Nanobody variants against a Fructobacillus acetyltransferase

The nanobody covers a surface made mostly of beta strands, with neighboring loops and a short stretch of helix, on ribosomal-protein-alanine N-acetyltransferase from Fructobacillus. Acidic side chains lie there among hydrophobic and aromatic ones.

Target sequence: MLRAATNEDLEMIAGIAESAFGQHNPLPRNLIAQQLSAGRVSYLIDGSGAAFISFSQVLDEIEIYDLAVVKGRQGQGIGQVLFNTFLQEYADNHFFLEVAEGNLAARHIYEKMGFQQYHERSNYYQDGQTAILMEKKP

Starting nanobody: EVQLVESGGGLVQPGRSLTLSCAASGFTISTYIMGWYRQAPGKQRELVAAIKGSKIQYADSVKGRFTISRDNAKNSIYLQMNSLRPEDTALYYCAAKLFRWRGSEYWGQGTQVTVSS

The two are predicted to dock like this:
Amino acid sequence: MLRAATNEDLEMIAGIAESAFGQHNPLPRNLIAQQLSAGRVSYLIDGSGAAFISFSQVLDEIEIYDLAVVKGRQGQGIGQVLFNTFLQEYADNHFFLEVAEGNLAARHIYEKMGFQQYHERSNYYQDGQTAILMEKKP
Amino acid sequence: EVQLVESGGGLVQPGRSLTLSCAASGFTISTYIMGWYRQAPGKQRELVAAIKGSKIQYADSVKGRFTISRDNAKNSIYLQMNSLRPEDTALYYCAAKLFRWRGSEYWGQGTQVTVSS
């Protein structure tokens, strides 16, 4: 079961992100606070409080941003269950995401869930990797 | 070349109305999400209204006061702003969502709306 985050969830989301990403955490607390305050990025938290997914939505188009699972709970399928539940609850939307070209495991999972590559952007990530842009139509 | 050109901003008293216009060139607007965003000093840019085909979305703060519309023959969108309040003071941007990745919107230069007595 997914629940929508509010400003009161800031510390929980920041804790999940810090646990999941460690030293390379792209989501410091102040950025999450700005996102929650501005309302342009939505966070959904799983029932156990161990994982979240973030996204933005305008009309019927959803851009998926980050999926995080606390470090001690990774590898238990929580992230995939969260993602699949999200896709089913928002199934009438056109989804978009980006993934590093070298992340073959994630790309395979996304393809099995109905995502297809529609574009790529060279040198998108700081390490110079190409981003594979994938979409899932309603 | 994609261009978005806003017009119609200005200084108005609270309770008055303005109409903003955005003329698009370099693409046909009818199949894309087109929208109005605004940015007040010290705040992040926020969605005001969006249109795609017959579907329309408004920010809660403007529902019932603002109306977005599209004229495909003129390749333009409009924002009718009624019952203006001081908190509507912002730089208003037209946006087109031609690409779908984070930060990929095309933006106009913006038109200033100032609501002040």

All structures and binding outcomes here are computed, and none has been checked by experiment. Numbering is sequential along each chain and follows no antibody scheme.

In the starting model, binder Ile33, Leu47, Ala50 and Gln57 gather around target Val58 and Leu59. Binder Lys52, Lys55, Lys97, Arg100 and Arg102 form salt bridges across target Asp60, Glu61, Glu63 and Asp66. Each candidate is made from the reference, meaning the best design so far, and compared with it. The starting nanobody is the first reference.

1. Q57I is predicted to destabilize the complex greatly. Gln57, in CDR2, lies against target Leu59 and hydrogen-bonds to its backbone. An isoleucine side chain cannot make that bond, which may be why the candidate has no reliably modelled pose.

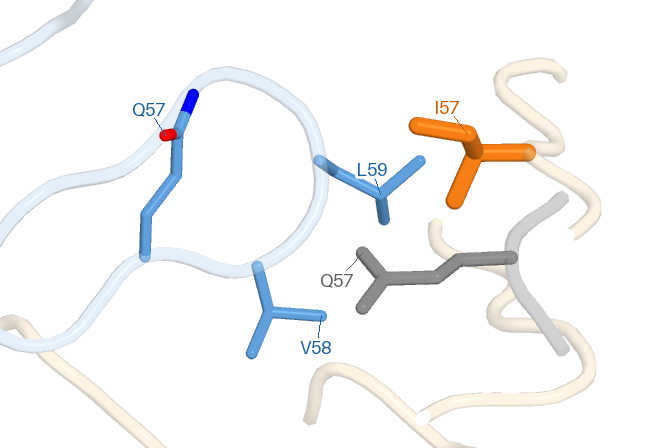
Binder Q57I, with the old side chain in gray, the new one in orange, and target Gln57, Val58 and Leu59 in blue. Dashes in these pictures mark polar contacts in a single prediction; the text follows the consensus of the predictions, so the two can differ.

2. With Q57V, predicted binding is much weaker. Valine is smaller than isoleucine but equally unable to bond to the backbone of target Leu59, and the nanobody's placement is again uncertain. The two results suggest that hydrophobic contact cannot stand in for the glutamine amide.

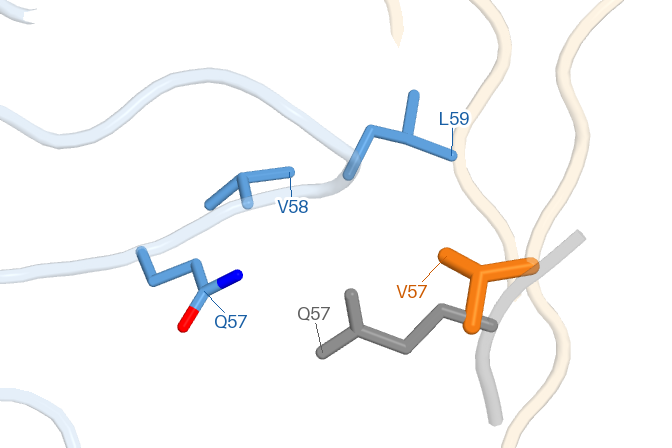
Binder Q57V beside target Gln57, Val58 and Leu59.

3. I51F+I56L is far inferior by the score. Both CDR2 isoleucines only graze target Leu59, and the candidate yields no dependable pose. Such marginal contacts do not explain so large a loss.

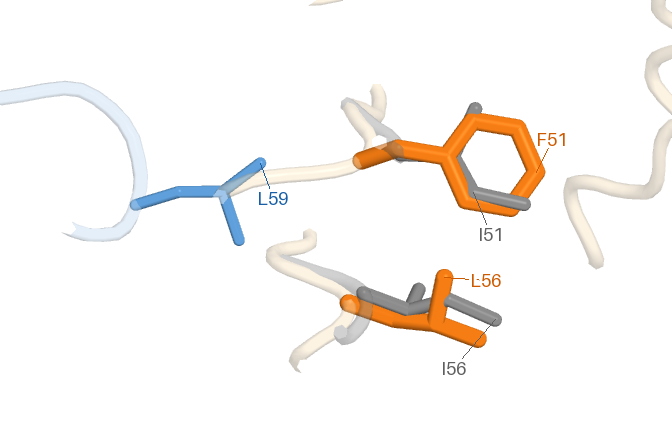
I51F+I56L near target Leu59, with the candidate laid onto the reference pose.

4. I51Y is expected to be a much weaker binder. Ile51 has little contact with target Leu59 to lose, yet the tyrosine variant cannot be placed with confidence. This position usually faces into the nanobody core, so an aromatic ring, here or in candidate 3, may distort CDR2.

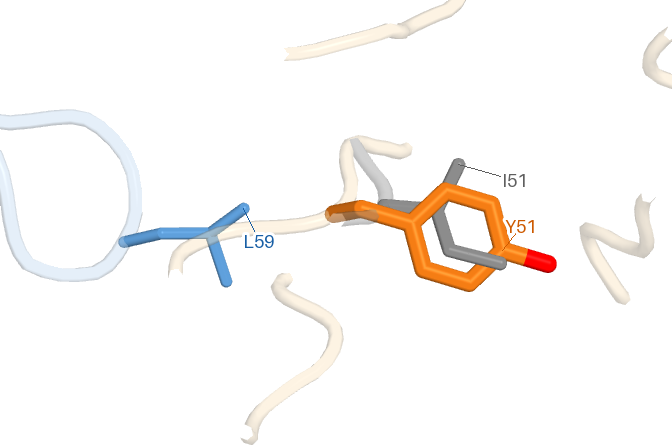
I51Y near target Leu59, superimposed on the reference pose.

5. K52R+R102L weakens predicted binding. Lys52 in CDR2 pairs with target Asp60 and Glu61, while Arg102 in CDR3 rests on target Tyr65 and pairs with Asp66. No trustworthy pose emerges. Losing the charge at 102 is a plausible cause, but the bulkier arginine at 52 could also contribute.

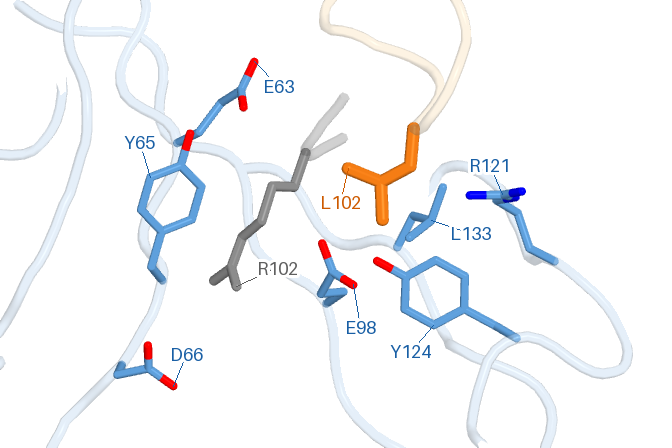
R102L with target residues including Tyr65, Asp66 and Glu98.

6. K52F+W101H is predicted to destabilize the complex severely. Phenylalanine cannot keep the salt bridges from Lys52 to target Asp60 and Glu61. In CDR3, histidine offers less nonpolar surface than Trp101, which lies against target Arg121, Tyr124 and Leu133. The new pose is unresolved, and the two effects cannot be separated.

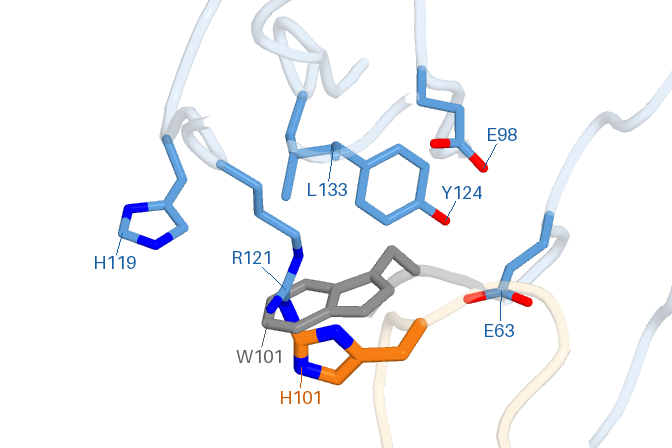
W101H among target residues including Arg121, Tyr124 and Leu133.

7. I33L leaves predicted binding about the same. Ile33, in CDR1, touches target Val58, Leu59 and Glu61, and leucine keeps the Val58 and Glu61 contacts. A branched hydrophobic residue of equal size apparently serves as well, but the reference retains isoleucine.

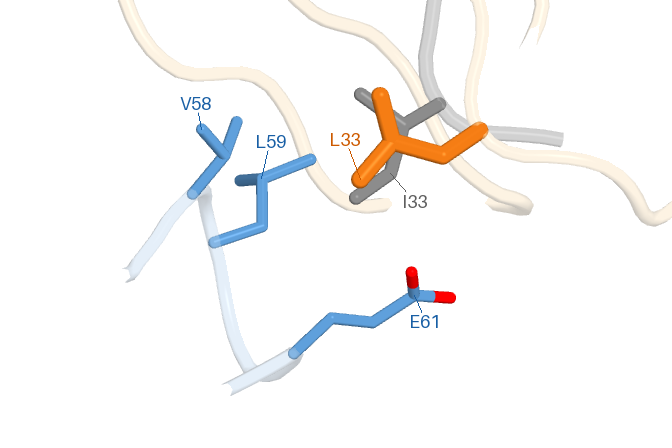
I33L beside target Val58, Leu59 and Glu61.

8. I33K+R100L is inferior by the score. Lysine brings a charge to the position beside hydrophobic target Val58 and Leu59. Leucine removes the salt bridge to target Glu61 made by CDR3 Arg100, which also contacts target Phe96 and Tyr118. Either change could be costly, and there is no reliable pose to inspect.

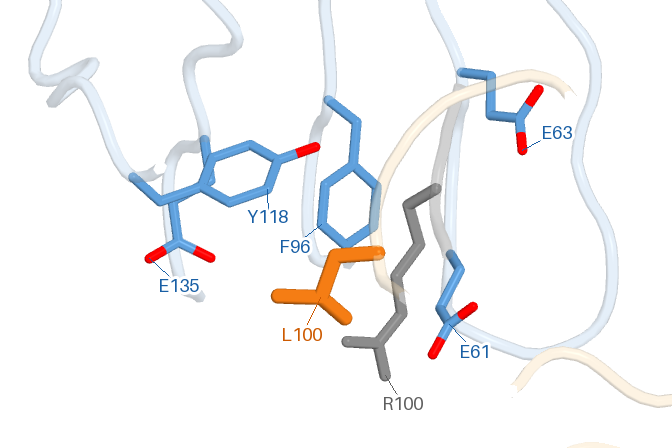
R100L with target residues including Glu61, Phe96 and Tyr118.

9. W101M is predicted to stabilize the complex greatly and becomes the reference. Methionine keeps the tryptophan's contacts with target Tyr124 and Leu133, and in this model meets Glu98 instead of Arg121. Binder Phe99 now lies against target Arg121, and binder Lys52 against target Glu61. A slim, flexible hydrophobic chain probably fits this site better than a rigid indole, letting its neighbors settle.

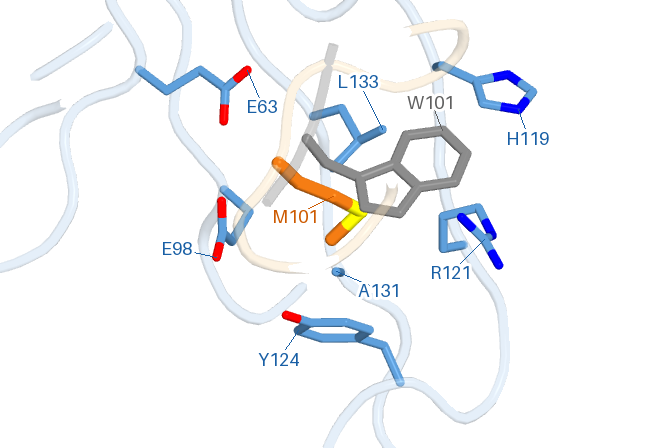
W101M among target residues including Glu98, Arg121, Tyr124 and Leu133.

10. I56T is roughly level with the reference by the score. Threonine, like isoleucine, only brushes target Leu59, so this CDR2 side chain seems to contribute little. The replacement is not carried forward.

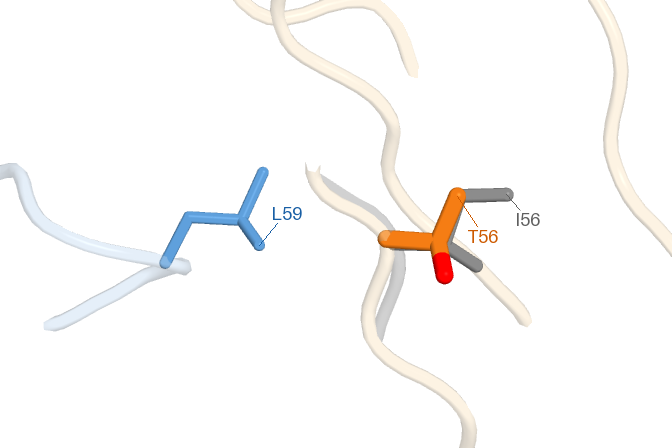
I56T near target Leu59.

11. With Q57E+M101R, predicted binding is far weaker. Charged glutamate cannot donate a hydrogen bond to the backbone of target Leu59, and it approaches an acidic loop. Arginine puts a charge where Met101 meets target Glu98, Tyr124 and Leu133, close to target Arg121. Both are plausible liabilities, though the modelled arrangement is too uncertain to confirm either.

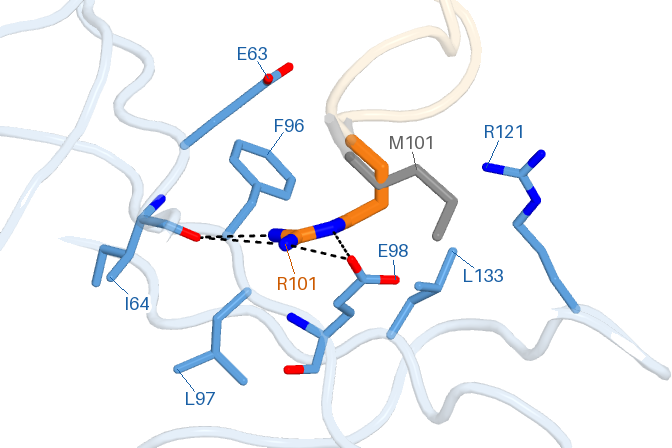
M101R with target residues including Glu98, Arg121 and Leu133.

12. F99H+R100Y is expected to be a stronger binder, and both replacements join W101M in the reference. In CDR3, His99 keeps the phenylalanine's contact with target His119 but gives up Arg121 and Leu133. Tyr100 lies against target Glu61, Glu63 and Phe96 as arginine does, trades the Glu61 salt bridge for a hydrogen bond, and makes a backbone hydrogen bond to target Tyr118. Elsewhere, binder Lys55 gains contact with target Leu59, and binder Arg102 a backbone bond to target Glu98. Binder Lys52 loses its Asp60 bridge and its packing on Glu61, and binder Arg45 its bond to target Arg40. A ring with a polar tip may suit this aromatic and acidic patch, but the gain belongs to the pair.

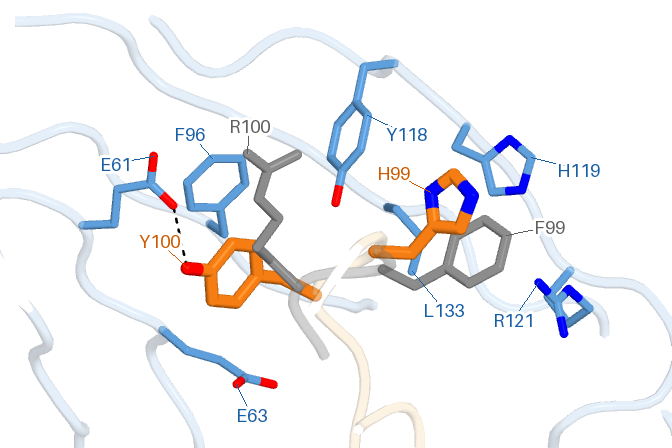
F99H+R100Y with target residues including Glu61, Phe96, Tyr118 and His119.

13. I33M is far inferior by the score. Methionine still touches target Val58, Leu59 and Glu61, but the nanobody shifts. Target Asp60 pairs with binder Lys52 instead of Lys55, and framework Gln44 moves from target Ala38 to Gln34. The longer, unbranched chain may disturb a fit that isoleucine and leucine both allow, although the contacts hardly explain the size of the loss.

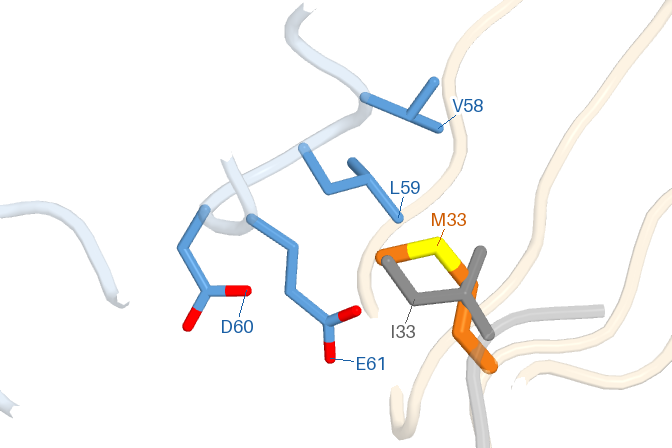
I33M beside target Val58, Leu59, Asp60 and Glu61.

14. K97L+Y100R is predicted to destabilize the complex. In CDR3, Leu97 touches target Val58 but lacks the lysine's salt bridge to target Glu63. The restored Arg100 merely skims target Tyr118, giving up the tyrosine's contacts with Glu61, Glu63 and Phe96. The binder Lys55 and Arg102 contacts gained in candidate 12 also disappear. Arginine engages target Glu61 in earlier references, so its fit seems to depend on its neighbors.

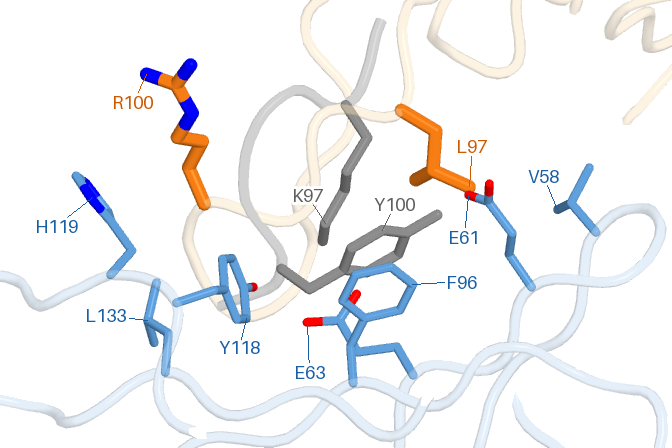
K97L+Y100R with target residues including Val58, Glu61, Glu63 and Tyr118.

15. Y100R+R102P is expected to be a far weaker binder. In an altered pose, Arg100 keeps contact with target Tyr118 and pairs with Glu135, but sits near the like-charged Lys137. Pro102 touches only target Glu63, whereas arginine there bonds to target Tyr65, Asp66, Glu98 and Tyr124. Proline has neither a charge nor a backbone NH and may reshape CDR3, though its share of the loss is not isolated.

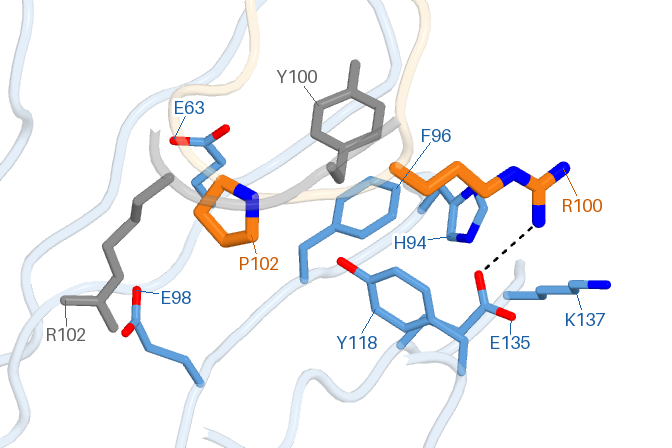
Y100R+R102P with target residues including Glu63, Tyr118, Glu135 and Lys137, the reference binder laid onto the new pose.

16. With Y100H, predicted binding is much weaker. Histidine scarcely reaches target Glu61 and loses the tyrosine's contacts with target Glu63, Phe96 and Tyr118. Binder His99 picks up target Phe96, but the salt bridge from binder Lys97 to target Glu63 breaks. The smaller ring is probably too short to span this patch.

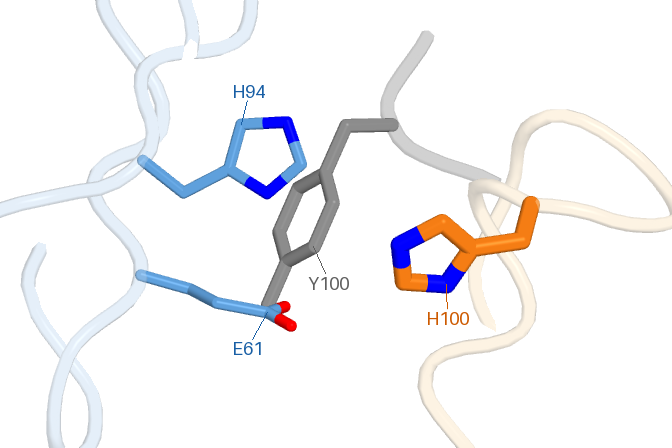
Y100H near target Glu61 and His94, with the reference binder laid onto the new pose.

The best design overall is candidate 12, which carries F99H+R100Y+W101M. Its interface is modelled with confidence, and its predicted binding is far stronger than that of the starting nanobody.

Final nanobody: EVQLVESGGGLVQPGRSLTLSCAASGFTISTYIMGWYRQAPGKQRELVAAIKGSKIQYADSVKGRFTISRDNAKNSIYLQMNSLRPEDTALYYCAAKLHYMRGSEYWGQGTQVTVSS

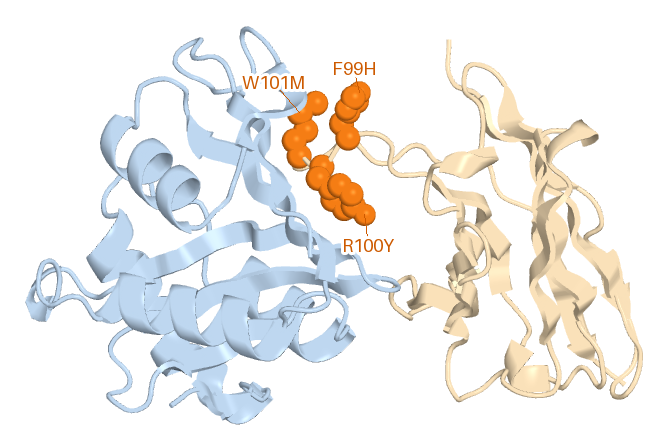
The final complex, with the target in pale blue, the binder in pale orange and the side chains of F99H+R100Y+W101M as orange spheres.

The predictions favor a binder that holds two adjoining regions. Around target Val58 and Leu59, they favor isoleucine or leucine at binder position 33, and glutamine at 57 to bond to the target backbone. Across the strands, they favor flexible, hydrophobic methionine at 101 against target Glu98, Arg121, Tyr124 and Leu133, the clearest single gain. Beside it, tyrosine at 100, accompanied by histidine at 99, spans target Glu61, Glu63 and Phe96. Binder Lys52, Lys55, Lys97 and Arg102 supply positive partners for target Glu61, Asp60, Glu63 and Asp66 respectively, although none is tested alone.

Binder position 56 tolerates threonine. The predictions disfavor aromatic bulk at 51, branched hydrophobic residues at 57, methionine at 33 and histidine at 100. They also disfavor every tested pair that removes the charge at 52, 97 or 102, or that adds one at the hydrophobic positions 33 or 101.